Mutating a helical minibinder against CheW

The surface this binder covers on the chemotaxis protein CheW is a largely hydrophobic stretch of beta strands, bordered by a proline-rich loop and by a helix near the C-terminus. Charged side chains sit around its rim.

The target, from Eubacteriales, has this sequence: MANNQYVVFKLDDNSLAIRIDYVIEIINYHEIFKIPNSPPYIEGLINLRDTIYTILNLREMLNMPKKDLNLSDKDWDEEKPKILLVNINSKLIGLIVDSVDKILILEDEKIVSPSEFDSQFDRSFLEGIAKMENDKLLLLLDPDALVKKVIDKQINCPV

The starting design is a minibinder of 73 residues: NPERDRSIREFLQFVKEILTAMHDVEVDQDEVNAKVDKFLRALRAEPKITNRVMERLIATFIADLQALIAAAQ

The predicted pose of the binder on its target:
């Protein structure tokens, strides 16, 4: 049986996941040092135990809906951001996430193509979509596509 | 510390890939490697590695890289 384990995490009201094989570590939020003159989707870097991780703005990369909908969190003080450290094709990357919820095992037949789903997000960064309990959607990240976007020119969808 | 040096080299190379892609240029890898070596020598010369030291060294590397990019355009 293939290992279909995913780390489930949140960005705003969205549930996302990445294959656990990419995940190095989950850490508490750490001060991020800006990289001068970097593209806007690069938040900066962190230096953790002599290893440097490039921190990506996943919201900007996924073209997620703006947060200017002023929805107050009821338990604001309890939700501290985490950084999901990943290794993608030898690139050490950190993803700032609102929370990391669990590890989930997904059967391949429960994963549908992103093209079968009407999404406001940039689907080129998704390898699939799955339904969770209570009809919530789980967006399965394509980590290789994330790195490709970062090192290619910003190739947007066809006009 | 060899692990640190390897991690830093991979990071600086990733920054180079990002910035050269952003400007759509190719830069001589030997010149990039020289700037990476300059970074590592400066880092090894520091008595204490602080966050401010890292910021300064990264800013210098980016300035060097942008000069290489400008020369390649």
């Amino acid at each position: 049986m293939a290992n279909n384990q995913y780390v489930v995490f949140k960005l705003d009201d969205n549930s996302l996941a990445i294959r656990i094989d990419y995940v190095i570590e989950i850490i508490n939020y750490h001060e991020i040092f800006k990289i001068p003159n970097s593209p806007p989707y690069i938040e900066g870097l962190i230096n953790l135990r002599d290893t440097i991780y490039t921190i990506l703005n996943l919201r900007e990369m996924l073209n997620m809906p703006k947060k200017d909908l002023n929805l107050s969190d009821k338990d604001w003080d309890e939700e501290k951001p985490k950084i999901l450290l990943v290794n993608i094709n030898s690139k050490l990357i950190g993803l700032i996430v609102d929370s990391v919820d669990k590890i989930l095992i997904l059967e391949d037949e429960k994963i549908v193509s992103p093209s079968e789903f009407d999404s406001q997000f940039d689907r080129s960064f998704l390898e699939g979509i799955a339904k969770m309990e209570n009809d919530k959607l789980l967006l399965l990240l394509d980590p290789d596509a994330l790195v490709k976007k970062v090192i290619d020119k910003q190739i947007n969808c066809p006009v | 510390n060899p692990e640190r040096d390897r991690s830093i080299r991979e990071f600086l190379q990733f920054v180079k890939e990002i910035l050269t892609a952003m400007h759509d240029v190719e830069v001589d890898q030997d010149e990039v490697n020289a700037k990476v070596d300059k970074f590592l020598r400066a880092l090894r010369a520091e008595p204490k590695i602080t966050n401010r030291v890292m910021e300064r060294l990264i800013a210098t590397f980016i300035a060097d890289l942008q000069a290489l990019i400008a020369a390649a355009q």

The binder's first helix reaches across the target's strands to Pro39 in the loop and to Val150 and Ile151 in the helix. Its third helix covers the target's Phe33, Ile35, Leu45 and Ile52. Every structure and binding outcome described here is computed, and none has been measured. Each step mutates the best design so far, and its mutations are carried forward only if they improve on it.

1. The first step pairs F11L with E17R, both in helix 1. The binder's Phe11 rests against the target's Ile35, Leu45 and Ile52, while Glu17 forms a salt bridge with Lys91 and touches Ile151. Together the mutations are expected to hurt binding. The variant cannot be placed reliably on CheW, so its contacts are unknown. Arginine may repel Lys91, but the two effects cannot be separated here.

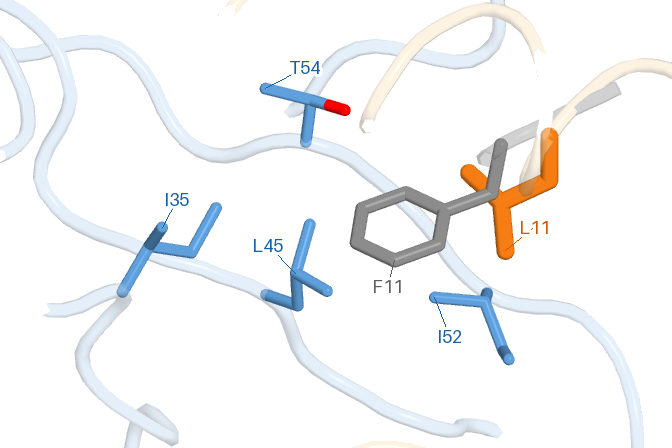
F11L near the target's Ile35, Leu45 and Ile52, with the old side chain in gray, the new one in orange and target residues in blue. Here and below, any dashes link polar atoms that lie close in one sampled model; the text follows the consensus of the predictions, so the two can differ.

2. A21S adds a hydroxyl to a helix 1 alanine that touches the target's Ile151 and Asp152. Predicted binding stays about the same, so the starting design stands. The serine keeps the Ile151 contact and hydrogen bonds to the backbone of Ile151 and Lys153, which may only repay the cost of taking those polar groups out of water.

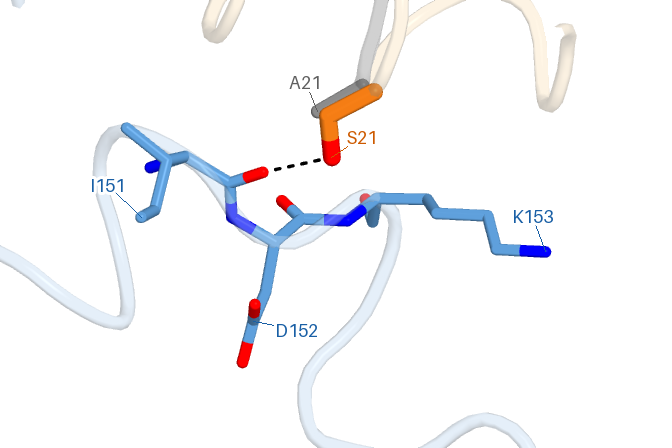
A21S beside the target's Ile151, Asp152 and Lys153.

3. M22Y replaces a methionine late in helix 1 that leans on the target's Pro39. This mutation is expected to help a great deal, and the variant becomes the best design so far. The tyrosine lies along Ser38, Pro39 and Pro40, and the likely reason for the gain is that flat aromatic rings fit well against prolines. Elsewhere, the binder's Leu19 reaches Ser38 and its Gln66 hydrogen bonds to the backbone of Pro36, while its Ile62 loses touch with Pro36.

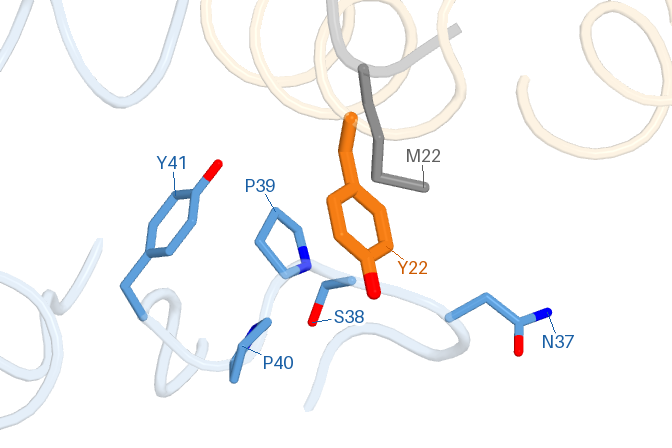
M22Y and the target loop from Asn37 to Tyr41.

4. Y22R exchanges that tyrosine on the target's Ser38, Pro39 and Pro40 for arginine, and I58V shortens a helix 3 isoleucine now touching Phe33, Leu45 and Ile52. The pair is expected to hurt badly. Arg22 touches Pro39 and hydrogen bonds to the Asn37 backbone but gives up Ser38 and Pro40, and Val58 no longer reaches Ile52. Poorer packing at either site could be responsible.

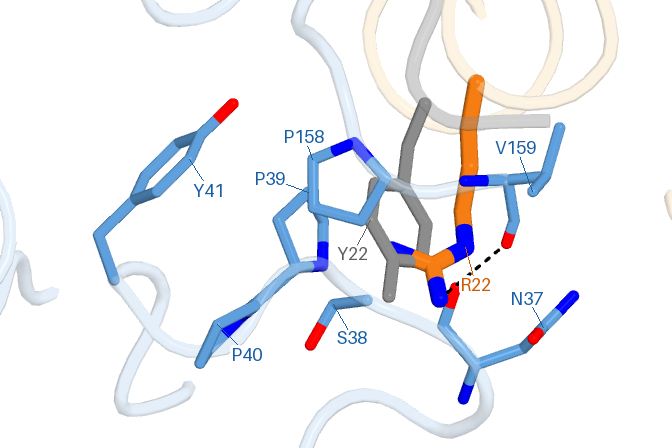
Y22R with the target's Asn37 to Tyr41, Pro158 and Val159.

5. In helix 3, E55F replaces a glutamate that only grazes the target's Phe33. No real change in binding is expected, and the mutation is not kept. The new ring meets Phe33, Ile46 and Asn47, but other contacts shift: the binder's Leu19 and Tyr22 leave Ser38, and its Met54 leaves Asn47. Gains and losses may cancel.

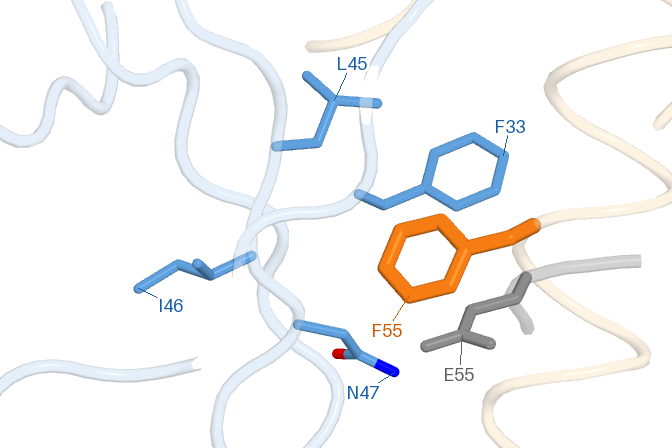
E55F near the target's Phe33, Leu45, Ile46 and Asn47.

6. S7P in helix 1 comes with E55D in helix 3. Both old residues make only faint contact, Ser7 with the target's Leu92 and Glu55 with its Phe33. The combination is expected to hurt severely. Asp55 sits against Phe33, and Pro7 has no consistent partner. These contacts do not explain the drop. Proline, which lacks the backbone NH a helix needs, may distort helix 1, and aspartate also suits helices less well than glutamate.

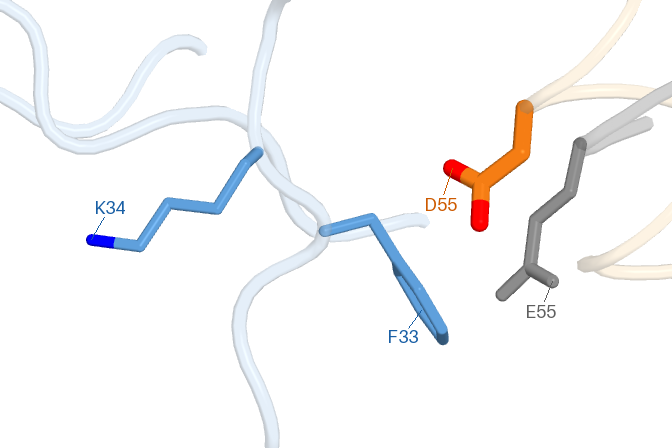
E55D next to the target's Phe33 and Lys34.

7. E17V puts valine in place of the helix 1 glutamate that pairs with the target's Lys91 and touches Ile151. The swap is expected to hurt. Valine still touches Ile151, and the binder's Ala21 and Tyr22 pick up contacts with the target's Gln154, but these apparently cannot make up for the missing salt bridge.

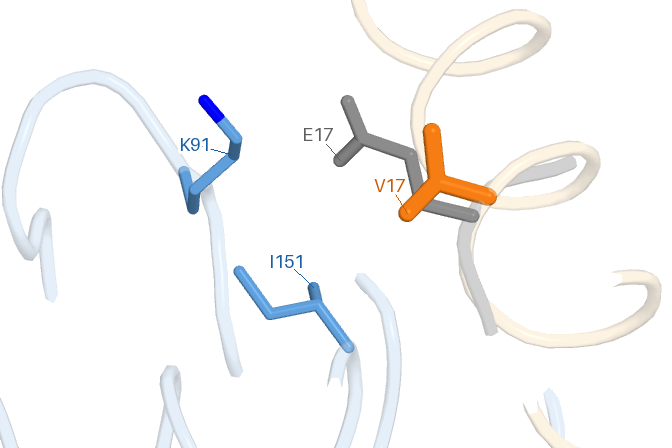
E17V with the target's Lys91 and Ile151.

8. The binder's Gln66, in helix 3, hydrogen bonds to the backbone of the target's Pro36, and Q66I makes it hydrophobic. This is expected neither to help nor to hurt, so glutamine stays. The isoleucine nestles against Pro36 and Asn37, and the binder's Ile62 regains Pro36, suggesting an even trade of a hydrogen bond for packing.

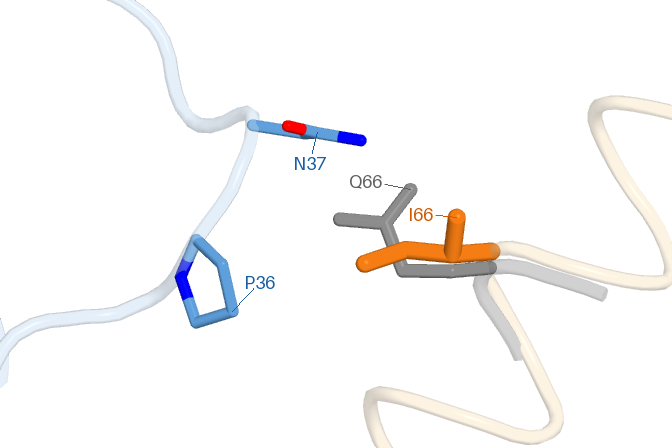
Q66I beside the target's Pro36 and Asn37.

9. D24G removes the side chain of an aspartate, in the loop after helix 1, that forms a salt bridge with the target's Lys153. The expected effect is negligible, and the best design so far keeps Asp24. Glycine hardly reaches the lysine, so this bridge seems to be worth little, as is common for charge pairs exposed to water.

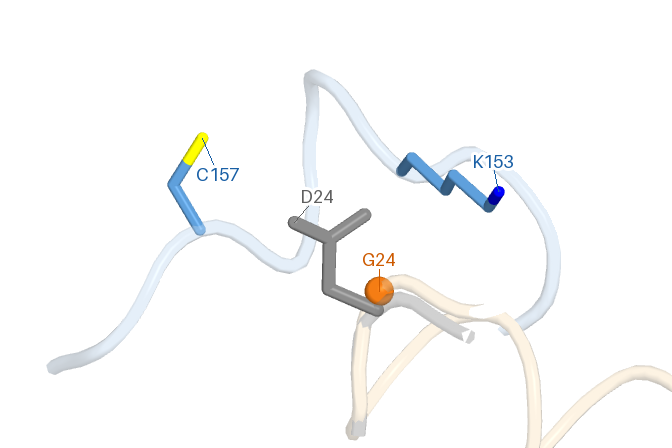
D24G near the target's Lys153 and Cys157.

10. This step combines F14S and Q66Y. Phe14, midway along helix 1, sits among the target's Thr54, Lys91, Ile93, Val150 and Ile151, and Gln66 bonds to the Pro36 backbone. The mutations are expected to hurt greatly, and no dependable model of the complex emerges. Serine probably leaves the ring's hydrophobic pocket unfilled, although the tyrosine may contribute too.

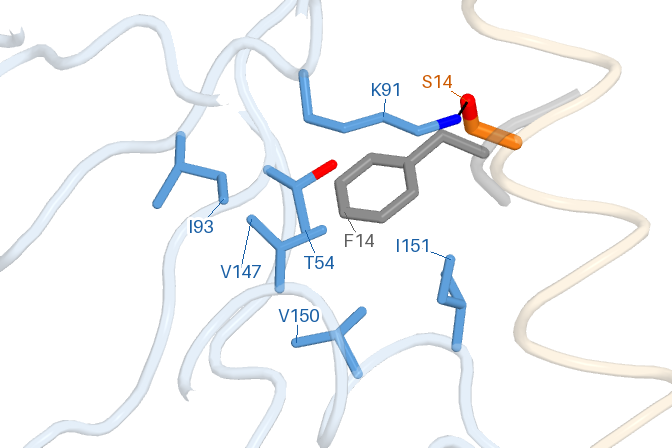
F14S among the target's Thr54, Lys91, Ile93, Val150 and Ile151.

11. I58F puts a ring in helix 3 where isoleucine touches the target's Phe33, Leu45 and Ile52. It is expected to hurt. Phenylalanine keeps Leu45 and Ile52 but loses Phe33, and the binder's Met54 comes away from Asn47 and Ile52. The ring may be too bulky to let the helix settle.

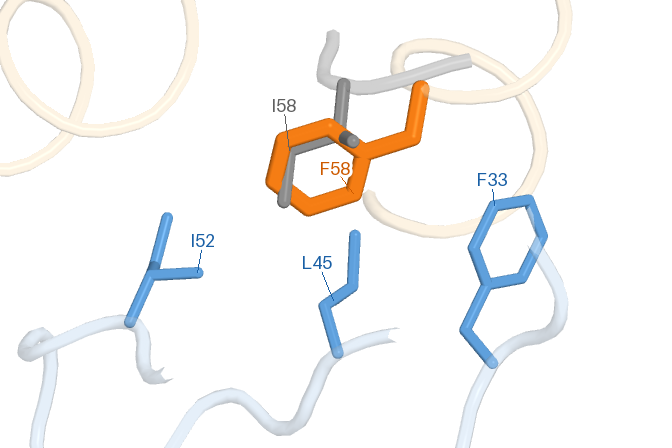
I58F with the target's Phe33, Leu45 and Ile52.

12. F14E and A21Y both fall in helix 1, where Phe14 fills the pocket around the target's Ile93 and Val150, and Ala21 touches Ile151. Jointly they are expected to hurt by a wide margin. The binder's position is too uncertain to read contacts from. Burying a charge in that pocket is a plausible cause, as is crowding by the tyrosine.

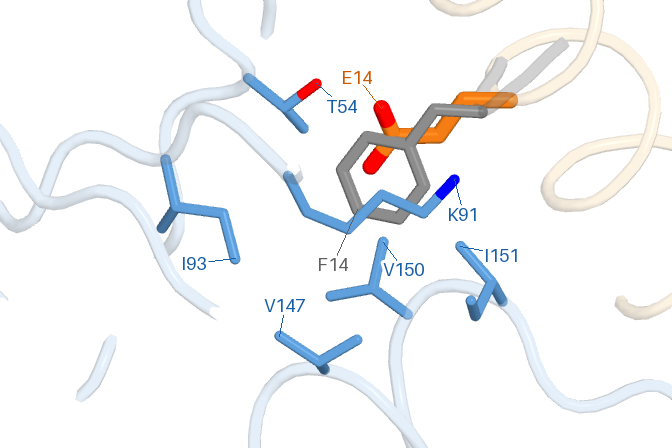
F14E amid the target's Thr54, Lys91, Ile93, Val147, Val150 and Ile151.

13. N51Y changes a helix 3 asparagine that, in the best design so far, hydrogen bonds to the target's Asn47. Tyrosine here is expected to hurt. It lies against Asn47 without making the hydrogen bond, which suggests that this polar spot prefers a compact bonding partner to a large ring.

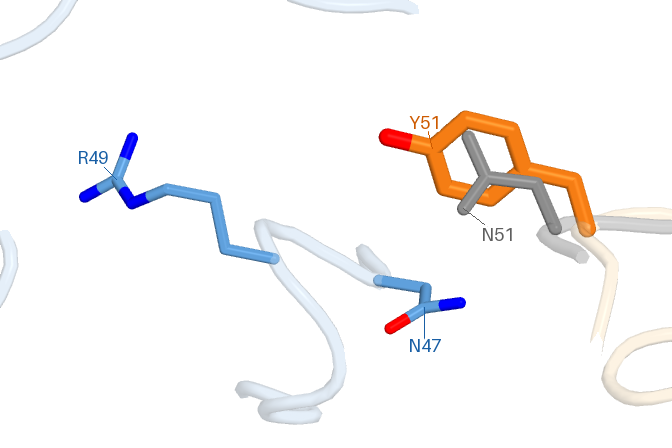
N51Y near the target's Asn47 and Arg49.

14. L19V shortens a helix 1 leucine in contact with the target's Ile35 and Ser38. The change is expected to hurt. Valine merely brushes Pro39, the binder's Tyr22 loses Ser38, and its Asn51 and Met54 both lose Asn47. Leucine's longer reach seems to help seat both helices.

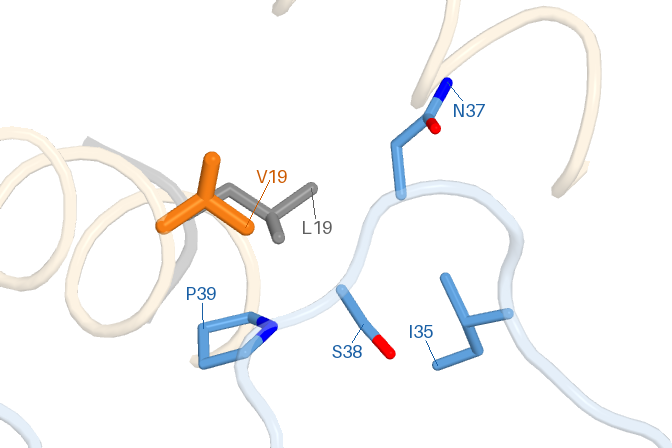
L19V with the target's Ile35, Asn37, Ser38 and Pro39.

15. E17Y places an aromatic ring where the binder's glutamate meets the target's Lys91 and Ile151. This mutation is expected to hurt. Like valine, tyrosine keeps the Ile151 contact and forfeits the salt bridge. Two very different side chains faring poorly point to the negative charge as the useful feature.

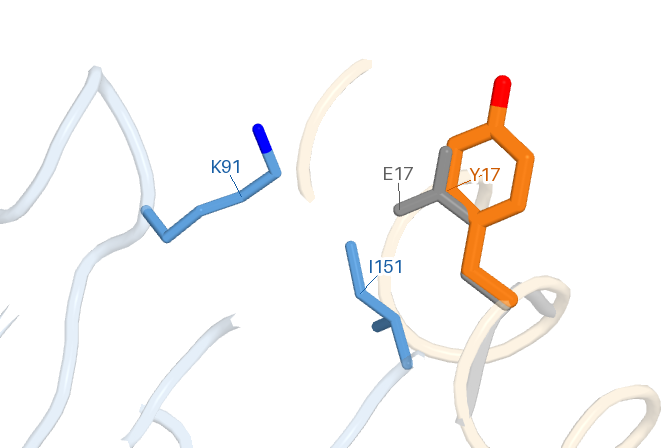
E17Y beside the target's Lys91 and Ile151.

16. F11S comes with D24G. In helix 1, Phe11 now rests on the target's Leu45 and Ile52, while Asp24 in the loop pairs with Lys153. The two are expected to help substantially, and both are kept. Ser11 touches Ile52 and hydrogen bonds to its backbone, and Gly24 scarcely meets Lys153. The binder's Arg4, Ile8 and Val15 gain contacts with Asp50, Ile52 and Leu45, respectively. Since D24G alone made no real difference, F11S is the likelier cause, perhaps because a small polar side chain lets the helix settle against the strand. The leucine in step 1 could not make that hydrogen bond, and it came with the loss of Glu17.

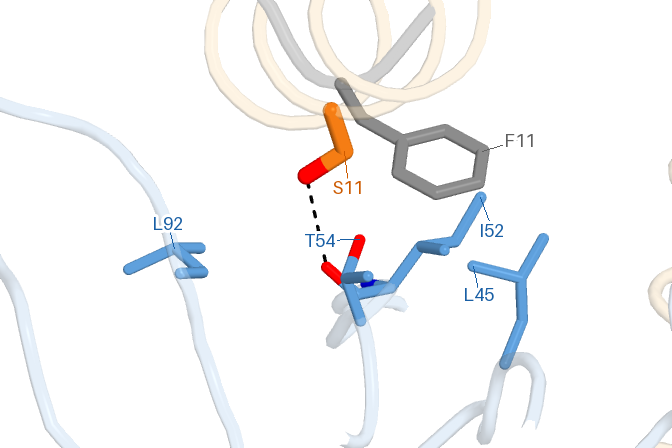
F11S with the target's Leu45, Ile52, Thr54 and Leu92.

The best design overall carries F11S, M22Y and D24G, and is predicted to bind far better than the start, with a confidently modelled interface.

Its sequence is: NPERDRSIRESLQFVKEILTAYHGVEVDQDEVNAKVDKFLRALRAEPKITNRVMERLIATFIADLQALIAAAQ

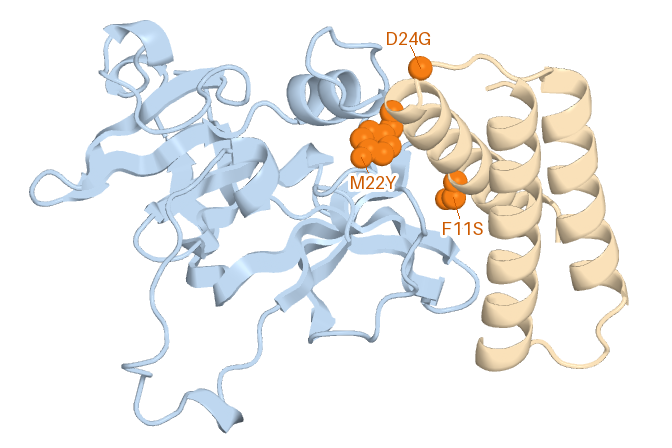
The final complex, with CheW in pale blue, the binder in pale orange and the side chains that differ from the start as orange spheres.

The predictions favor a binder whose first helix matches each part of this surface in turn. They favor an aromatic ring at position 22 against the target's loop around Pro39, supported by a leucine at 19, and a small hydrogen-bonding residue at 11 beside the backbone of Ile52. Position 17 does best as a glutamate facing Lys91. A large hydrophobic residue at 14 appears to anchor the pocket by Ile93 and Val150, though it was only changed alongside other mutations. On the binder's third helix, isoleucine at 58 suits the hydrophobic patch, and asparagine at 51 suits the target's Asn47.

Binder positions 21, 24, 55 and 66 each tolerate the single mutation tried there, so making or breaking a contact does not always change predicted binding. The predictions argue against removing the charge at 17, shortening 19, or putting large rings at 51 or 58. Less certainly, they also count against polar residues at 14 and proline within the first helix.